User: The target is a metallo-beta-lactamase domain-containing protein.

Target sequence: MGVTWWGHASTTVELGGVRVALDPLLAGRLVHLRRRTPLPPADAALADVVLISHLHLDHCHLPSLRRFAADVPVVVPRGGEQLLADLGDRLLGVAPGETHRVGGVDVEVLAASHDGRRHPWARERPPALGFRVTAPATGPATGATSGTTAGATAPAPASFWFPGDTGLREDMREVAPVDLALPPVGGWGPSLGEEHMDPDEAAEAVRRVGARWAVPVHWGTFWPVGLERVDRATHHRLFVTPGRRFADALARAGSARPVLASPAERIVL

Starting nanobody, numbered sequentially along the chain: QLQLVESGGGLVQAGGSMRLSCAASRNIERFIMGWHRQAPGKQRELVAKIIRLFQEYADSVKGRFTISRDNTKNTVYLQMNSLKVEDTAVYYCAAKHILPSEEYWGQGTQVTVSS

Predicted structure:
Amino acid sequence: MGVTWWGHASTTVELGGVRVALDPLLAGRLVHLRRRTPLPPADAALADVVLISHLHLDHCHLPSLRRFAADVPVVVPRGGEQLLADLGDRLLGVAPGETHRVGGVDVEVLAASHDGRRHPWARERPPALGFRVTAPATGPATGATSGTTAGATAPAPASFWFPGDTGLREDMREVAPVDLALPPVGGWGPSLGEEHMDPDEAAEAVRRVGARWAVPVHWGTFWPVGLERVDRATHHRLFVTPGRRFADALARAGSARPVLASPAERIVL
Amino acid sequence: QLQLVESGGGLVQAGGSMRLSCAASRNIERFIMGWHRQAPGKQRELVAKIIRLFQEYADSVKGRFTISRDNTKNTVYLQMNSLKVEDTAVYYCAAKHILPSEEYWGQGTQVTVSS
Repeated sequence: MGVTWWGHASTTVELGGVRVALDPLLAGRLVHLRRRTPLPPADAALADVVLISHLHLDHCHLPSLRRFAADVPVVVPRGGEQLLADLGDRLLGVAPGETHRVGGVDVEVLAASHDGRRHPWARERPPALGFRVTAPATGPATGATSGTTAGATAPAPASFWFPGDTGLREDMREVAPVDLALPPVGGWGPSLGEEHMDPDEAAEAVRRVGARWAVPVHWGTFWPVGLERVDRATHHRLFVTPGRRFADALARAGSARPVLASPAERIVL
Repeated sequence: QLQLVESGGGLVQAGGSMRLSCAASRNIERFIMGWHRQAPGKQRELVAKIIRLFQEYADSVKGRFTISRDNTKNTVYLQMNSLKVEDTAVYYCAAKHILPSEEYWGQGTQVTVSS
């Protein structure tokens, strides 16, 4: 299983012969926010499917979505299709509790504790989503056993959890087990509120889903122009340190291995 | 121009299996491919579609039917298992290009499921 974090929530996961792009955000600017990492390379816009967790600008970025080839399906929250109407028949509205097939890979749609509206005055209220994505076992469909010719090695990673933006949820325990978790560990402003997880809450979420590895997302990528010089303490707490604080919290819990990816670094699990 | 020719239809007993094929006159890699059906007295309905690797099915056929494509042969398949009398219809292959927006249909192939 290959994972590449492009920054913010923008991530590509390769499993089961399928390349999955999650919440693509490939631009150098987002309104008043400036990217503080190198721009993602061209292969960040290559996918077999795009999954959108919710319609906020930083997760459903129309210019970034238009960089994908015209035959790439884009999965969005049901009720948000009008925003992306120019995508036509490649646009696929989904809701929590559904499972969809992409090649040999299953995409399970999960609920999230987050506002799913495009903006505060929007009439439509689509859900915010998470995803559990599962590839089939690498051995024969029937007769596969723990005694395969691969010997006593651990099974190949076959699943990941991408929660999108969410607060901590009790039903995360129903996701268990997964191999890779992609928890959000940050946000913007002086406080995250109840619709986000801080690094400690993200570590607890990873424990609940029973992950083997965790790559923290949603941190260290975009920051308001000039604010890092005016309010250094907030910048350090909310932008610089969330990934390390998450890794330390997860290590203390002993539940999963934290993997701090550099942007555009491809990690093989 | 894209021409679509269905084959593989016929008579089958309930509980049986059948595979439909749709041969395209040119490369279909960038098309959304689909199977539709029209039972007597009914409107044409989507049965299955495939966009790249993403597969969608009508609720009435989930778990019984599988759509697949072989771009090297310019062919789309519909594997139909556990057939029911209600599956009796004319089955049409369809191809849709998004940009430019173009839609093409085959002539149809009859599938008859007997009890």

Model: Every structure and binding effect described here is computed rather than measured.

User: The first nanobody mutant combines Ile32His, Ile51Trp and Phe54Gln. Ile32 touches target Asp89, Ile51 meets target Pro73, Arg90 and Leu92, and Phe54 lies against target Pro73, Val75, Leu92, His100 and Val102. What happens?

Model: Predicted affinity decreases sharply, and no reliable pose emerges. Glutamine may suit the largely hydrophobic patch poorly, or tryptophan may crowd it. The starting design remains the reference.

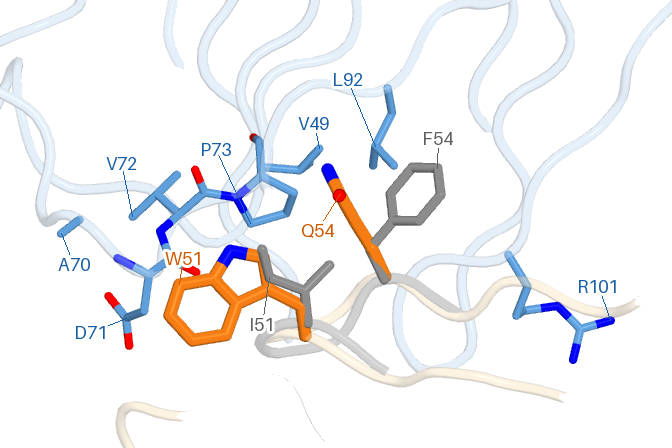
Phe54Gln and Ile51Trp on the reference pose near target Pro73 and Leu92, with old side chains gray, new ones orange and target residues blue. Throughout, dashed lines are the polar contacts of just the one model drawn; the text counts only contacts that most of the models share.

User: What about Arg30Ser in CDR1 with Lys49Glu in CDR2? Arg30 grazes target Asp71, and Lys49 brushes target Asp89 and Leu92.

Model: The pair is strongly disfavored by the calculation, leaving the binding mode uncertain. Removing positive charges and adding a negative one near these aspartates may be responsible.

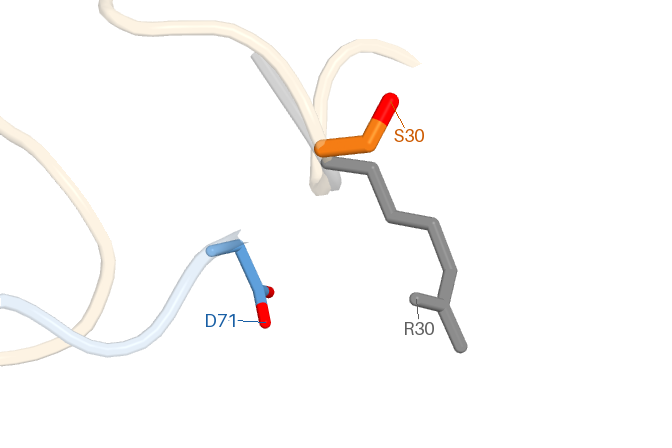
Arg30Ser on the reference pose beside target Asp71.

User: And Lys49Arg, Ile51Glu and Gln55Trp? Lys49 and Ile51 lie near target Leu92, while Gln55 rests against target Arg101, their backbones hydrogen-bonded.

Model: These substitutions are predicted to destabilize the complex greatly. No dependable structure shows why, though a carboxylate would plausibly fit badly where Ile51 makes nonpolar contacts.

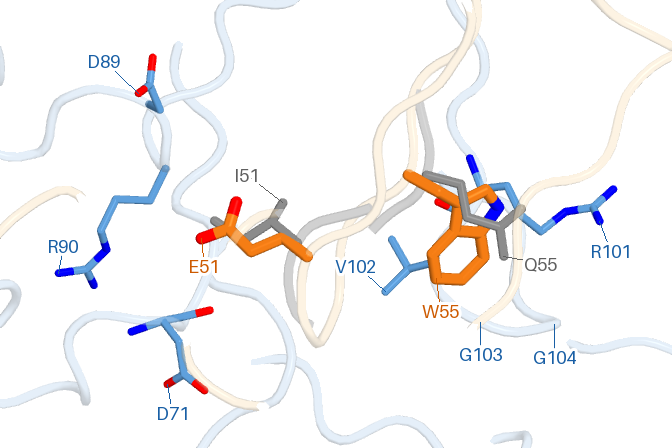
Ile51Glu and Gln55Trp on the reference pose near target Asp71, Asp89, Arg90 and Arg101.

User: Suppose Gln55Trp, beside target Arg101, comes with Arg52Lys. Arg52 forms salt bridges with target Asp48 and Asp71, hydrogen-bonds to the target's Ala47 backbone, and touches its Val72 and Pro73.

Model: That is expected to reduce affinity severely, and the nanobody cannot be placed with confidence. Lysine may fail to span arginine's several partners, but the tryptophan could also be responsible.

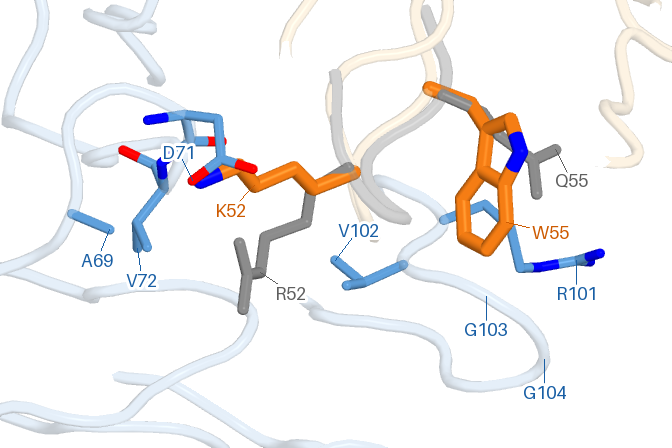
Arg52Lys and Gln55Trp on the reference pose near target Asp71, Val72 and Arg101.

User: How do Arg30Lys, Ile32Leu and Arg52Leu fare? Both arginines reach target Asp71, and Ile32 touches target Asp89.

Model: The combination is computed to be highly unfavorable, with no trustworthy pose. Losing the Arg52 salt bridges is a likely cause, although that change is not isolated.

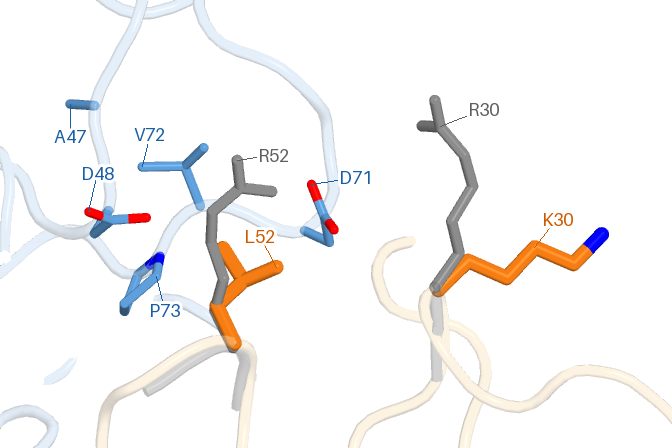
Arg52Leu and Arg30Lys on the reference pose near target Ala47, Asp48 and Asp71.

User: What does Arg30His do alone, where arginine grazes target Asp71?

Model: Predicted affinity is essentially unchanged, so the reference keeps arginine. His30 hydrogen-bonds to target Asp71, while nanobody Arg52 loses its packing against target Asp48. These changes may offset each other.

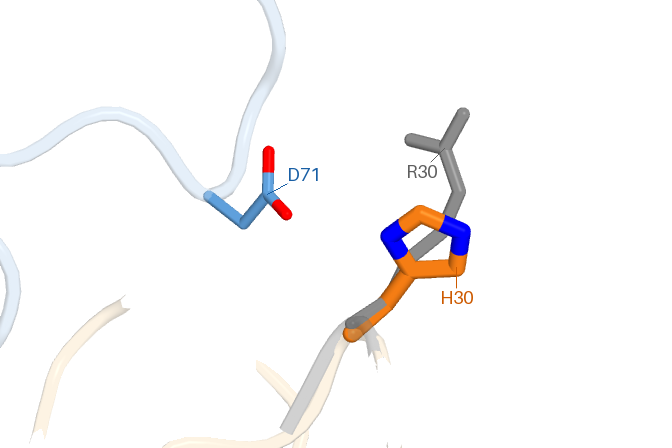
Arg30His beside target Asp71.

User: And Arg30His with Lys49Met and Ile98Val? Arg30 and Lys49 make only glancing contacts, while Ile98 in CDR3 leans on target Arg90.

Model: The calculation strongly disfavors this mutant and gives no convincing pose. Since Arg30His alone is tolerated, suspicion falls on the lost lysine charge, the shorter side chain at 98, or both.

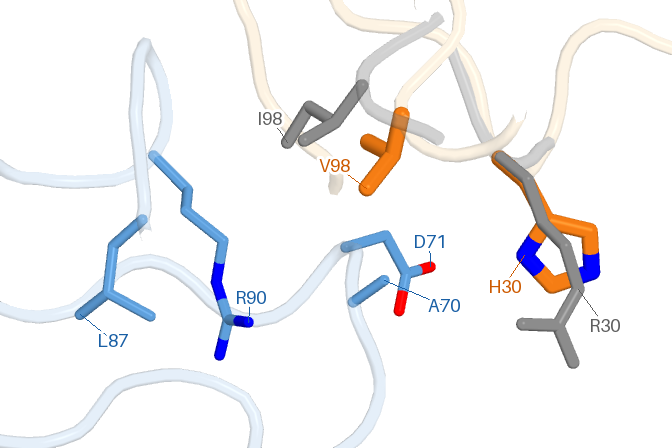
Ile98Val and Arg30His on the reference pose near target Ala70, Asp71 and Arg90.

User: What about Gln55Glu, where glutamine pairs its backbone with target Arg101?

Model: Predicted affinity increases, and this mutant becomes the reference. Glu55 keeps the same backbone hydrogen bond and packing. No salt bridge appears, so the contacts do not explain the gain, but longer-range attraction to the arginine could.

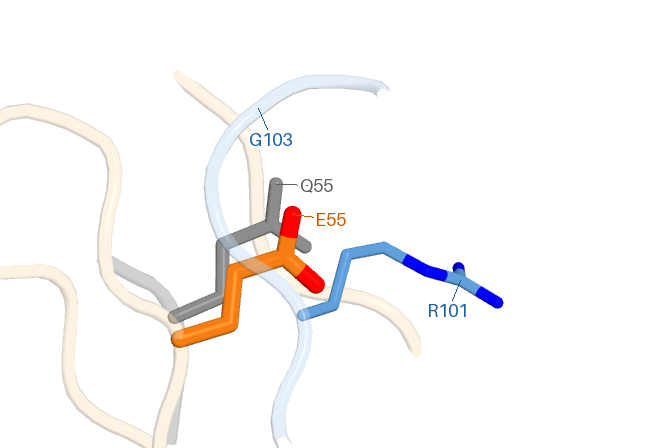
Gln55Glu near target Arg101 and Gly103.

User: How about Phe54Tyr, in the ring lying against target Pro73, Val75, Leu92, His100 and Val102?

Model: This single substitution is predicted to destabilize the complex severely, so it is dropped. There is no reliable pose, but the added hydroxyl probably lacks room or a hydrogen-bonding partner in this mostly nonpolar patch.

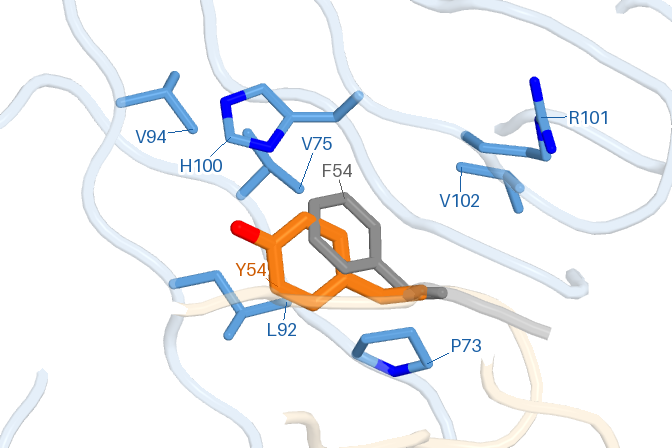
Phe54Tyr on the reference pose among target Pro73, Val75, Leu92, His100 and Val102.

User: Consider Ile51Arg, Leu53Tyr and Ile98Tyr. Ile51 touches target Pro73 and Leu92, and Ile98 target Arg90. Leu53 contacts target Asp48, Val102 and Gly103, sharing a backbone hydrogen bond with the glycine.

Model: Predicted affinity falls far below the reference, and the binding mode is unresolved. Three aliphatic residues become larger and more polar, so crowding is plausible, though none can be singled out.

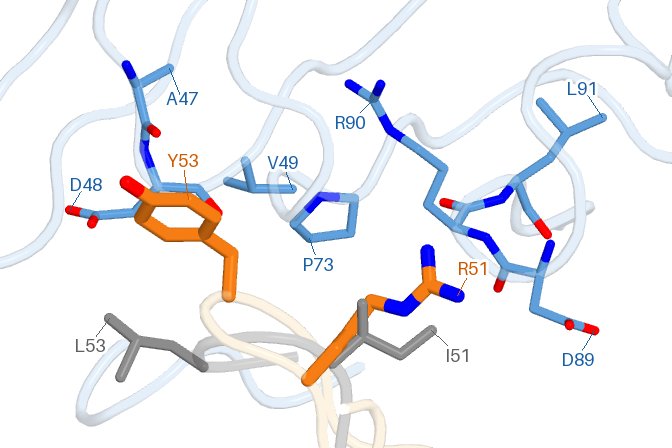
Leu53Tyr and Ile51Arg on the reference pose near target Asp48, Pro73 and Arg90.

User: What of Ile28Thr, Ile51Leu and Phe54Leu? Ile28 has no consistent target contact, while Ile51 and Phe54 share target Pro73 and Leu92.

Model: The trio is computed to be favorable and joins Glu55 in the reference. Leu51 contacts target Asp71, Pro73 and Arg90, Leu54 keeps only target Pro73 and Leu92, and Thr28 remains unengaged. Nanobody Leu53 now reaches target Val18, Glu56 reaches target Leu92, and Arg52 regains its hydrogen bond to target Ala47, while Arg30 leaves target Asp71. The leucines may let CDR2 settle better, but no substitution can take sole credit.

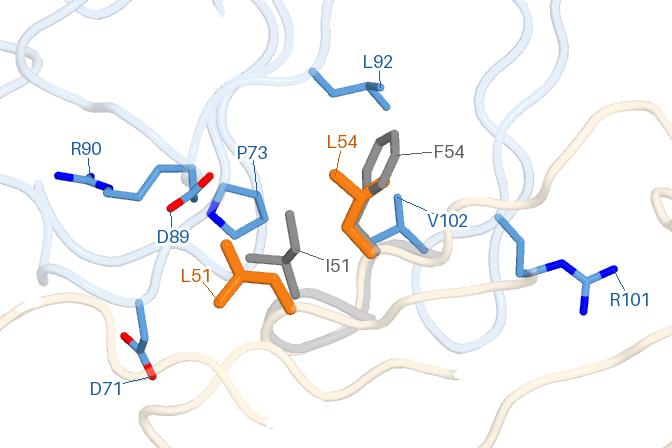
Phe54Leu and Ile51Leu near target Asp71, Pro73, Arg90 and Leu92.

User: What does Arg30His do here, where Arg30 has no steady partner?

Model: It is computed to be about neutral, and arginine stays. His30 touches and hydrogen-bonds to target Asp71, but that bond may only repay the cost of displacing water.

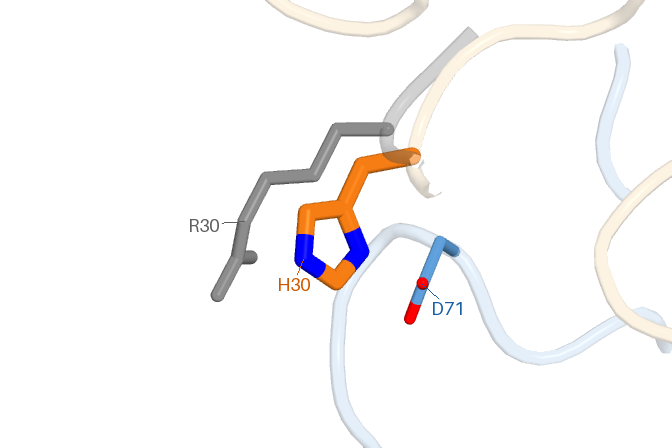
Arg30His next to target Asp71.

User: And Ile98Pro with Leu99Gly? Ile98 now rests on target Asp71, and Leu99 skims target Ala70.

Model: The pair is expected to enhance affinity, and both enter the reference. Pro98 sits against target Ala70 and Arg90, and the Gly99 backbone hydrogen-bonds to target Asp89. Nanobody Arg30 returns to target Asp71, while Lys96 loses its packing against target Asp89. Rigid proline beside flexible glycine may allow a turn that presents the CDR3 backbone to the target.

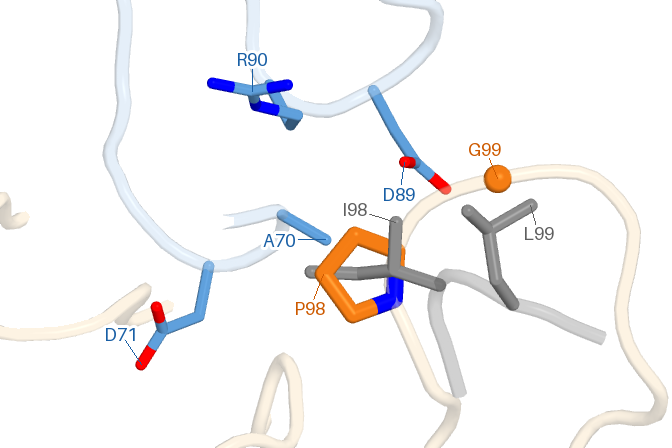
Ile98Pro and Leu99Gly near target Ala70, Asp71, Asp89 and Arg90.

User: What happens with Glu55Arg, where glutamate lies along target Arg101?

Model: The calculation heavily disfavors it, and Glu55 stays. Arg55 keeps the backbone pairing and hydrogen-bonds to the backbone of target Gly103, but brings positive charge close to target Arg101. Elsewhere, nanobody Glu56 gains target His100, while Leu51, Leu53 and Gly99 lose target Arg90, Val18 and Asp89, respectively. Repulsion probably outweighs the added contacts, consistent with glutamate being favored over glutamine.

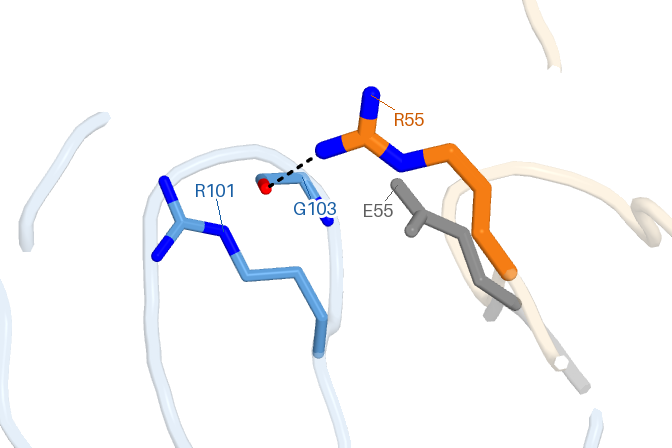
Glu55Arg near target Arg101 and Gly103.

User: Which design is best overall, and what does this target want?

Model: The best carries Ile28Thr, Ile51Leu, Phe54Leu, Gln55Glu, Ile98Pro and Leu99Gly. Its interface is confidently modelled, and its predicted affinity is far above the starting design's.

Final sequence: QLQLVESGGGLVQAGGSMRLSCAASRNTERFIMGWHRQAPGKQRELVAKILRLLEEYADSVKGRFTISRDNTKNTVYLQMNSLKVEDTAVYYCAAKHPGPSEEYWGQGTQVTVSS

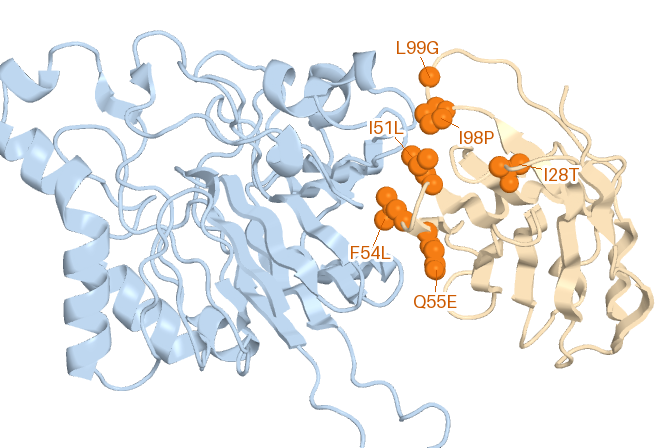
The whole final complex, with the target pale blue, the nanobody pale orange and substituted side chains as orange spheres.

The predictions favor an interface centered on CDR2. They prefer leucines at nanobody positions 51, 53 and 54 against the target's Pro73, Leu92 and Val102 patch, Arg52 between target Asp48 and Asp71, and glutamate at 55 beside target Arg101. The backbones of 53 and 55 pair with target Gly103 and Arg101. In CDR3, they favor Pro98 with Gly99, alongside a salt bridge from Lys96 to target Asp89. Position 30 accepts arginine or histidine.

They most clearly disfavor tyrosine at 54 and arginine at 55. Bulky or charged residues at 51, and replacements of Lys49 or Arg52, also look risky, although that evidence comes only from combined substitutions.